User: Here is the target, NADPH-dependent 7-cyano-7-deazaguanine reductase from Vesicomyosocius okutanii: MSSQPNKNLKVFDNPNIERNFIIQINMPEFTCLCPKTGQPDFATLYLEYIADKVCIELKSLKMYIWSYRSKGEFHEAVTNKILDDLIQISNPRFMRLKAIFNVRGGIYTTIIAEYQQKNWTFKTKIDLQYQG

And the starting antibody Fv: VH: QVQLVQSGAEVKKPGASVKVSCKASGYTFTNGALHWVRQAPGQGLEWIGYIKPKDGETYYNQKFKNRVTMTRDTSTSTAYMELSRLRSEDTAVYYCARVRSPEGKGTGTLDIWGQGTTLTVSS VL: DIQMTQSPSSLSASVGDRVTITCKASQSLRYRLPNYLNWYQQKPGKAPKLLIYAASLLASGVPSRFSGSGSGTDFTLTISPVQAEDFATYYCQQDYSDPVTFGAGTKLELK

Here is the predicted structure of the unmutated complex.
């Protein structure tokens, strides 16, 4: 099944749609370009989500993430753009993206962007921030 | 396999009541609400309301002015819709349909539908 | 209540055609990015069948010749190419808020 809003990202049917379960995906080699200097910025991405009707296909996610290697993006903008693209193709029940950018000028930046479906009420004792 | 099987056709006179059943199988009955939707002959779909099987919570379309009651029996995985003080305009096919969610969500996408129950109200 | 307006009420097409059906909501169905708008197909004497959810996502087992688009208040179902089994009535439905509401339907007929 393909996503109409973003043809590079693909999804597949959630085989366990009747359960809430957490999918954690670590992408330790994220790279984009500083929009002002053109120099590489490096980050580790931690993606966590609870799927609804579809799950994100990993090969397409890898290629999608890799496409940022040639793009100039502010850290805050790129983290939110990635989250928004993933929401648009999958409409997950819950999704969180944490991006930990390497130090620049003595500053470390961590961006955490989060989404829940309208009227999402599931609560769990699992601390999603510490699992990946 | 997941399915919703409804009770058979009913013929009623104005002023009477009808109770339609919807038996669920192939999934956990308390996962997601059961909705009732009707369709008068030659007309579109009209939403009646839903019941959450887990706790019995209901939400009704105001048009039905306290004429509708939705219940369920979790031991038989069956939902019921009762419509009272019937009028000729209540003649329709009545469908049950499921929102699929482990959280017992009320509103959502109706992914599985029953076969429908025909109600005829005639004087 | 959110009112749903479908157009046209009916249309005729041949197998192989591209058809477009529209649905307009009286208020936005968008929450963040997703739109709470579903499309159903109904054949005579049968229950409705889910085709599209979240405005643009195909339901399981639905052929890719069906597609949904739009955002906010304006939505489109496209069938391209139309097949013989696609002659039916199509409904949009919002699940943004209670009460749930449907469009009046669009009947697609063989020309």
């Amino acid at each position: 099944m393909s996503s109409q809003p973003n043809k590079n990202l693909k999804v597949f049917d959630n085989p366990n749609i009747e359960r809430n379960f957490i999918i954690q995906i670590n992408m330790p080699e994220f790279t984009c370009l500083c929009p002002k200097t053109g120099q590489p910025d490096f980050a580790t991405l931690y993606l966590e989500y609870i799927a609804d009707k579809v799950c994100i296909e990993l090969k397409s996610l890898k290629m999608y993430i890799w496409s940022y290697r040639s793009k100039g993006e502010f850290h805050e903008a790129v983290t939110n753009k990635i989250l928004d693209d993933l929401i648009q193709i999958s409409n997950p029940r819950f999704m969180r993206l944490k991006a930990i950018f390497n130090v620049r000028g003595g500053i470390y930046t961590t961006i955490i962007a989060e989404y829940q479906q309208k009227n999402w009420t599931f609560k769990t004792k699992i601390d999603l921030q510490y699992q990946g | 396999q997941v399915q919703l099987v409804q009770s058979g056709a009913e013929v009623k006179k104005p002023g009477a009541s009808v109770k339609v059943s919807c038996k669920a199988s192939g999934y956990t009955f308390t996962n997601g609400a059961l909705h009732w939707v009707r369709q008068a002959p030659g007309q579109g779909l009209e939403w009646i309301g839903y019941i959450k099987p887990k706790d019995g919570e209901t939400y009704y379309n105001q048009k039905f002015k306290n004429r509708v009651t939705m219940t369920r029996d979790t031991s038989t995985s069956t939902a019921y819709m009762e419509l009272s003080r019937l009028r000729s305009e209540d003649t329709a096919v009545y469908y049950c349909a499921r929102v699929r969610s482990p959280e017992g969500k009320g509103t959502g996408t109706l992914d599985i539908w029953g076969q429908g129950t025909t109600l005829t109200v005639s004087s | 209540d959110i009112q749903m307006t479908q157009s046209p009420s009916s249309l005729s097409a041949s197998v192989g055609d591209r058809v477009t059906i529209t649905c307009k909501a009286s208020q936005s169905l968008r929450y963040r990015l997703p739109n709470y708008l579903n499309w159903y197909q109904q054949k005579p004497g049968k229950a409705p069948k889910l085709l599209i959810y979240a405005a643009s996502l195909l339901a399981s087992g639905v052929p890719s010749r069906f597609s949904g688009s739009g955002s906010g208040t304006d939505f489109t179902l496209t069938i391209s190419p139309v097949q013989a089994e696609d002659f039916a009535t199509y409904y949009c439905q919002q699940d943004y808020s209670d009460p749930v509401t449907f469009g009046a339907g669009t009947k697609l007929e063989l020309k």

Where do they meet?

Expert: Around target Glu18, Asp52–Lys53, the Asp84–Ile89 helix and the Tyr115–Lys123 strand and loop. All structures here, and all judgements of binding, are computed rather than measured. Numbering runs sequentially along each chain, with antibody residues marked VH or VL. Each variant is made from the template, the best design so far.

User: What's the verdict on VH Asn31Lys + Glu103Leu?

Expert: Unfavourable, with far weaker predicted binding. The original residues hydrogen-bond to target Glu18 and Asn20. The variant cannot be placed reliably, so blaming those lost bonds is an inference.

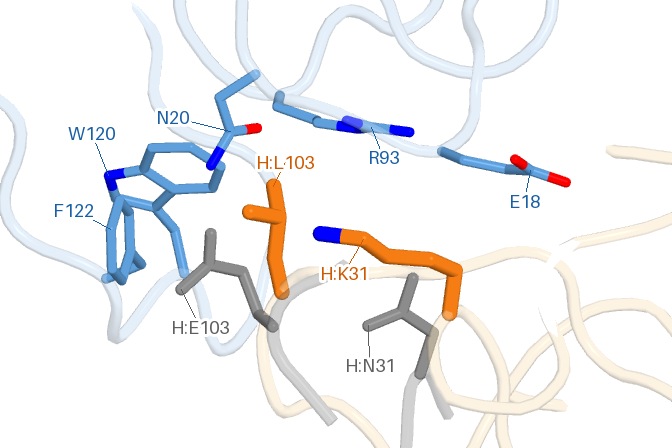
VH Asn31Lys + Glu103Leu near target Glu18 and Asn20, with old side chains grey, new ones orange and target residues blue. Dashes in these pictures mark polar contacts in a single prediction; a bond that most other predictions lack is treated as absent in the text.

User: Does VL Tyr31Thr + Leu33Arg make a weaker binder?

Expert: Yes, far weaker, as modelled. VL Tyr31 originally lies against target Gln117 and Lys118, and VL Leu33 against target Asp84. The new pose is too uncertain to interpret.

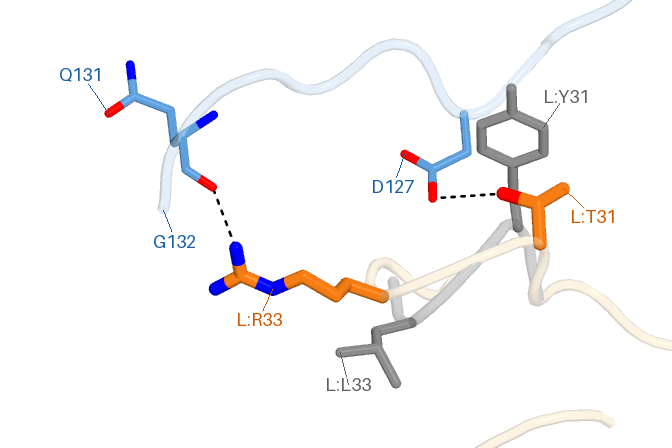
VL Tyr31Thr + Leu33Arg, with the old binder overlaid on the new pose, near target Asp127, Gln131 and Gly132.

User: Characterise the effect of VH Arg100His + Glu103Asp.

Expert: Neutral: predicted binding is essentially unaltered. Histidine trades a salt bridge to target Glu18 for a hydrogen bond, while aspartate keeps the bond to target Asn20.

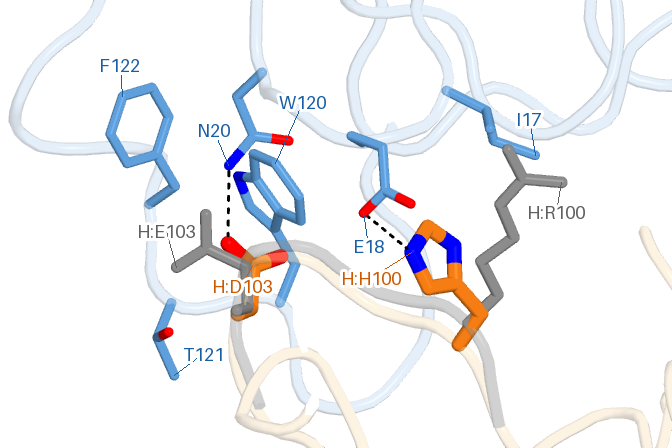
VH Arg100His + Glu103Asp near target Glu18, Asn20 and Trp120.

User: What's the verdict on VH Arg100Thr + Thr107Arg + VL Leu33Pro + Pro34Ile?

Expert: Favourable: predicted binding improves, and this becomes the template. VL Pro33 reaches target Ile87 and Tyr115 as well as Asp84, while VL Ile34 still covers target Ile87 and Asn91. VH Thr100 gives up the salt bridge to target Glu18, which now hydrogen-bonds to VH Thr28. Broader packing may outweigh placing VH Arg107 near the similarly charged target Lys118, but no mutation is isolated.

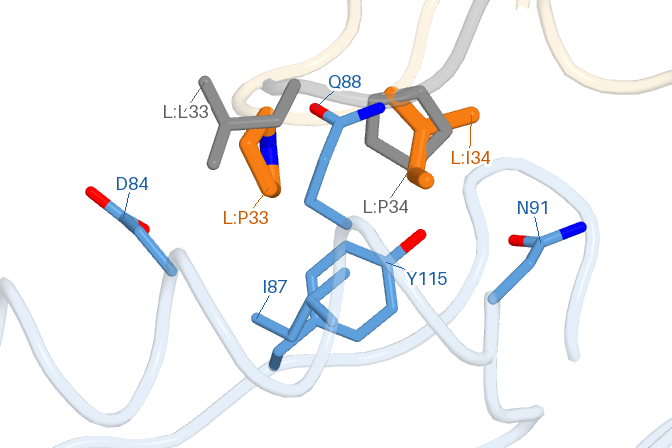
VL Leu33Pro + Pro34Ile near target Asp84, Ile87 and Tyr115.

User: Does VH Glu103His + Arg107Ser + VL Tyr31Lys + Ser60Tyr weaken binding?

Expert: Yes, the predicted loss is large. VL Lys31 keeps a bond to target Gln116's backbone but lacks the ring's packing along Tyr115–Lys118. VL Tyr60 loses serine's hydrogen bond to target Asp13. Either could contribute.

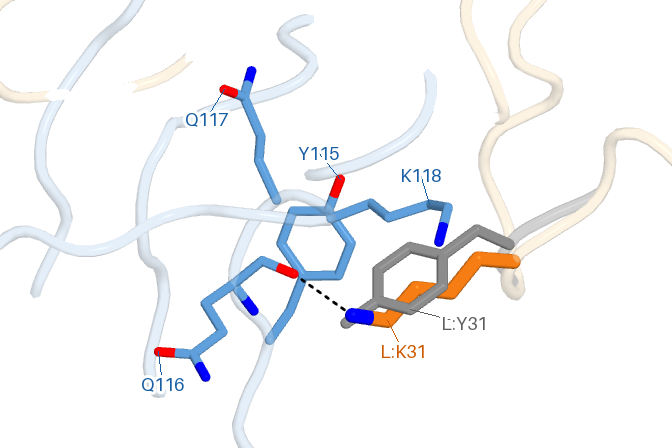
VL Tyr31Lys beside target Tyr115–Lys118.

User: Characterise VH Ser101Thr + VL Ala59Gln.

Expert: Neutral: computed binding is about the same. Neither original residue holds a steady contact, and their replacements only graze target Arg93 and Lys53, respectively.

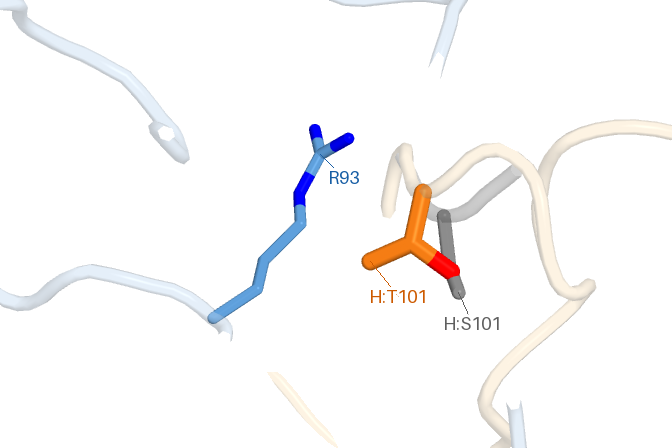
VH Ser101Thr near target Arg93.

User: Your verdict on VH Gly32Phe + VL Ala59Gln?

Expert: Slightly favourable in the prediction, and both enter the template. Phenylalanine rests against target Ile17 and Glu18, where glycine had no lasting contact, and glutamine now hydrogen-bonds to target Lys53. The previous variant also had that glutamine, which suggests, without proving, that the ring helps.

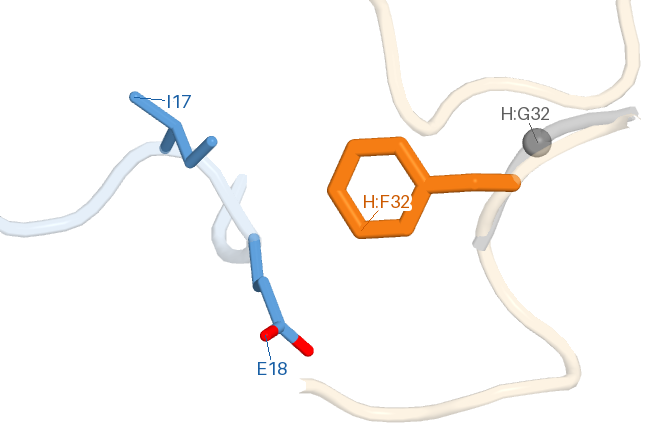
VH Gly32Phe beside target Ile17 and Glu18.

User: Is VH Thr100His + Glu103Tyr + Thr109Asp + VL Arg32Tyr a weaker binder?

Expert: Not weaker, just about equivalent by prediction. VH Asp109 gains a salt bridge to target Lys53 as VH Asp111 loses one. VH His100 adds a hydrogen bond to target Asp52, while VL Tyr32 replaces the salt bridge to target Asp84 with a hydrogen bond. These exchanges may cancel.

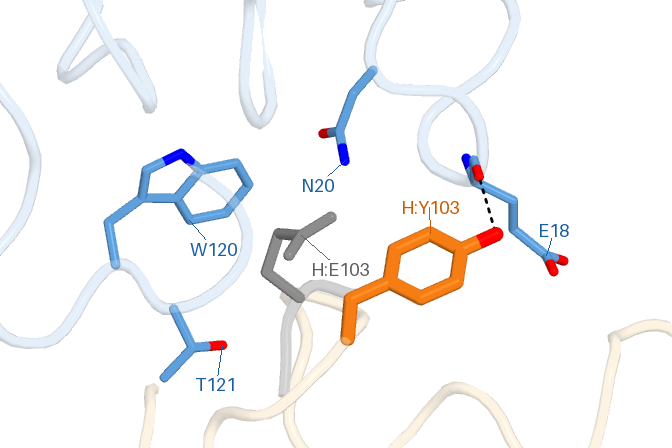
VH Glu103Tyr near target Glu18, Asn20 and Thr121.

User: Characterise VH Ser101Lys + Lys105Asn.

Expert: Neutral: expected binding hardly moves. Glancing contacts become hydrogen bonds to target Gln117, Asn119 and Thr121, perhaps offset by VH Thr28 and Asn31 releasing target Glu18.

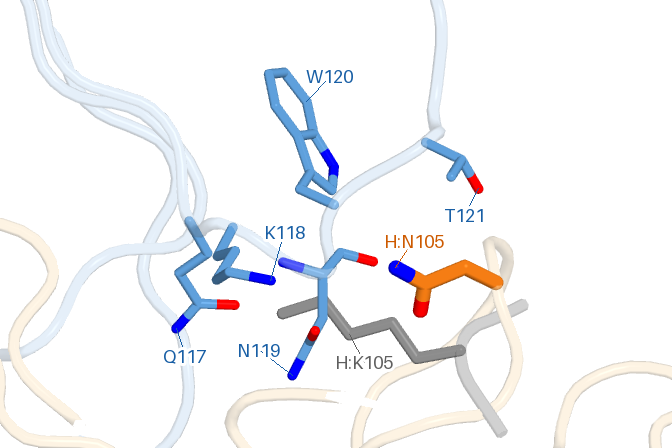
VH Lys105Asn beside target Gln117–Thr121.

User: What's the verdict on VH Ser101Thr + Gly104Ser?

Expert: Favourable: predicted binding improves slightly, making this the template. Where serine only brushed the surface, VH Thr101 hydrogen-bonds to target Asp52 and nestles against Arg93 and Trp120. VH Ser104 makes little contact, but its neighbours gain backbone bonds to target Trp120 and Thr121. The same threonine appeared in a neutral variant, so any benefit seems to depend on context.

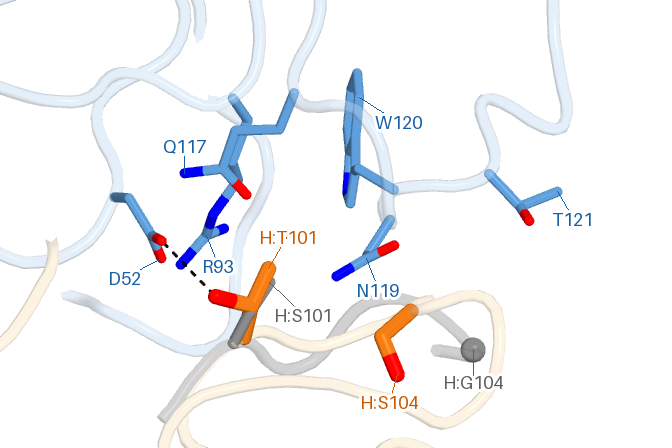
VH Ser101Thr + Gly104Ser near target Asp52, Arg93 and Trp120.

User: Would VH Lys54Glu + Glu103Gly bind more weakly?

Expert: No, about equally, as modelled. The salt bridge to target Lys123 passes from VH position 103 to 54, where it replaces a pairing of positive charges.

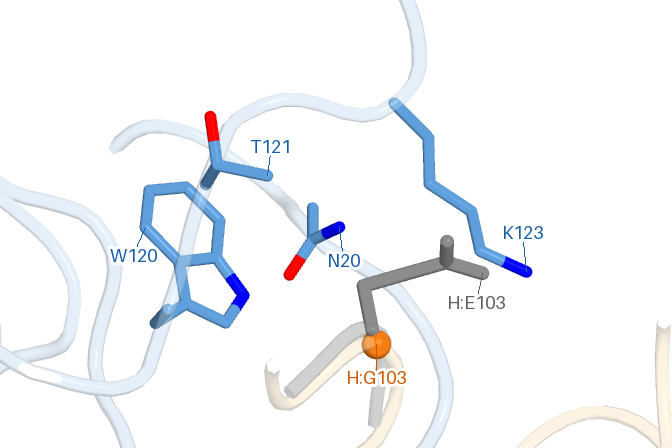
VH Glu103Gly near target Trp120, Thr121 and Lys123.

User: Characterise VH Glu103Asn + VL Tyr31Lys + Arg32Asn + Gln59Lys.

Expert: Unfavourable: predicted binding suffers greatly. Salt bridges to target Lys123 and Asp84 disappear, as does glutamine's hydrogen bond to target Lys53. VL Lys31 touches only target Lys118. The blame cannot be apportioned.

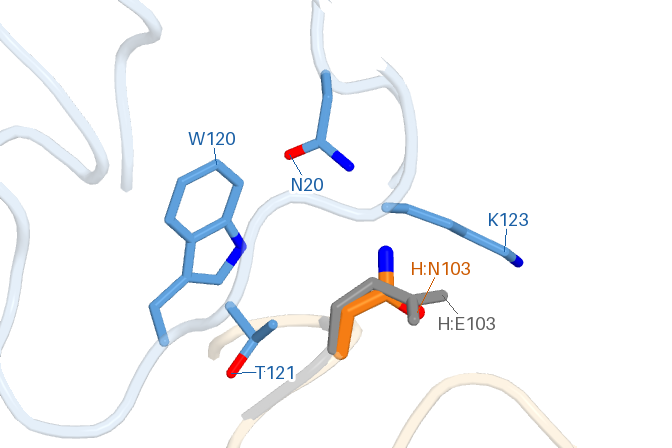
VH Glu103Asn near target Thr121 and Lys123.

User: And the verdict on VH Phe32Lys + VL Pro33Arg?

Expert: Unfavourable, with much weaker computed binding, despite new salt bridges to target Glu18 and Asp84. Proline's contact with target Ile87 goes, along with VH Thr28's bonds to target Glu18. Flexible charged chains must shed water to pair up, and may be poor substitutes for packed rings.

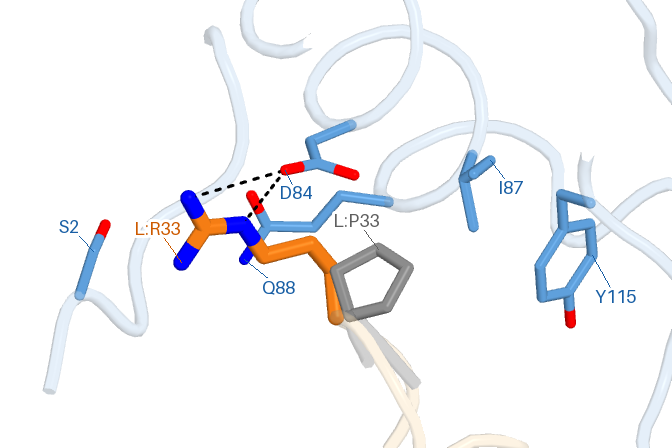
VL Pro33Arg near target Asp84, Ile87 and Gln88.

User: Does VL Tyr31Met + Leu57Asn make a weaker binder?

Expert: Yes, slightly, by prediction. Methionine retains contact with target Lys118 but none with Tyr115–Gln117. Asparagine exchanges hydrophobic contact with target Ile89 for a bond to Gln88's backbone.

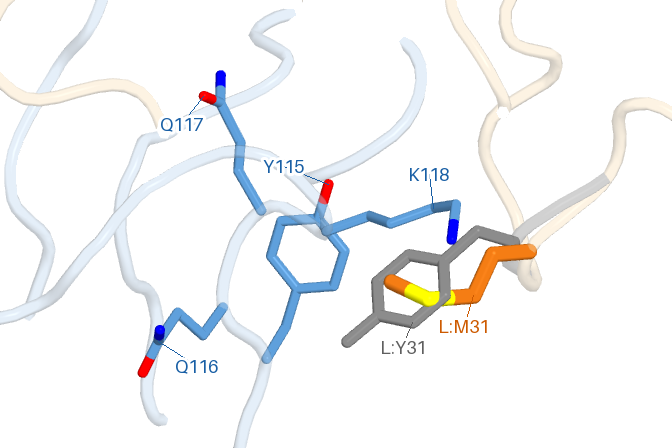
VL Tyr31Met beside target Tyr115–Lys118.

User: Characterise VH Lys54Asp + Glu103Asp.

Expert: Neutral: modelled binding is roughly unaltered. Both aspartates form salt bridges with target Lys123, where only glutamate did before. The contacts don't explain why this brings no gain.

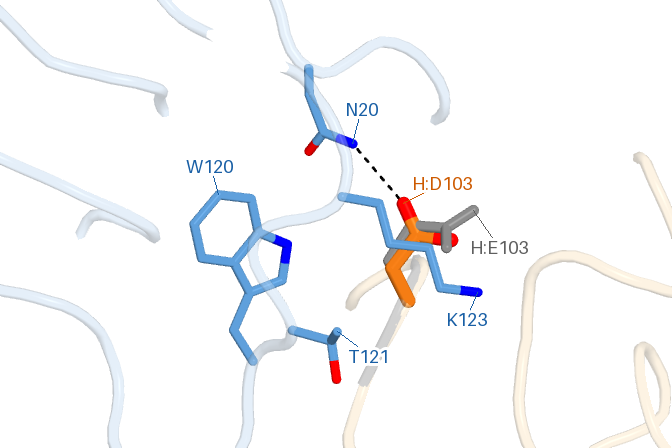
VH Glu103Asp near target Asn20, Thr121 and Lys123.

User: Which design is best overall?

Expert: The template carrying VH Gly32Phe + Arg100Thr + Ser101Thr + Gly104Ser + Thr107Arg and VL Leu33Pro + Pro34Ile + Ala59Gln, predicted to bind far better than the start.

Its sequence: VH: QVQLVQSGAEVKKPGASVKVSCKASGYTFTNFALHWVRQAPGQGLEWIGYIKPKDGETYYNQKFKNRVTMTRDTSTSTAYMELSRLRSEDTAVYYCARVTTPESKGRGTLDIWGQGTTLTVSS VL: DIQMTQSPSSLSASVGDRVTITCKASQSLRYRPINYLNWYQQKPGKAPKLLIYAASLLQSGVPSRFSGSGSGTDFTLTISPVQAEDFATYYCQQDYSDPVTFGAGTKLELK

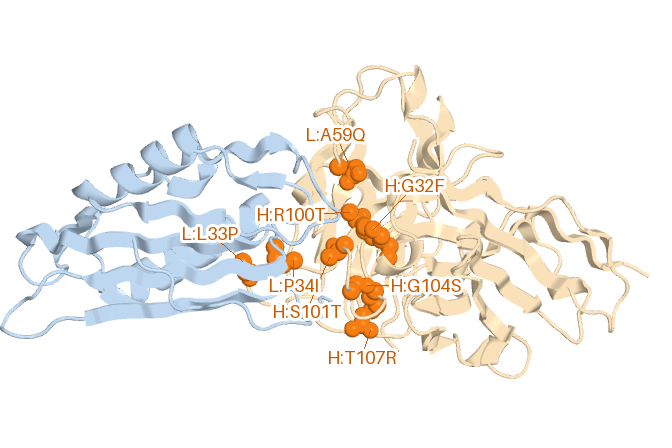
The whole final complex, target pale blue and antibody pale orange, with side chains that differ from the start as orange spheres.

User: What does this target want from a binder?

Expert: The predictions favour tyrosine at VL 31 along target Tyr115–Lys118, and nonpolar VL Pro33, Ile34 and Leu57 against the helix, with VL Arg32 pairing with target Asp84. Around target Glu18, they favour VH Phe32's ring and VH Thr28's hydrogen bonds. Target Asp52 and Lys53 suit uncharged polar partners: VH Thr100, VH Thr101 and VL Gln59.

They disfavour replacing VL Tyr31 or putting arginine at VL 33, though those mutations always come with others. Extra salt bridges bring no dependable predicted gain, so avoid trading packing for them.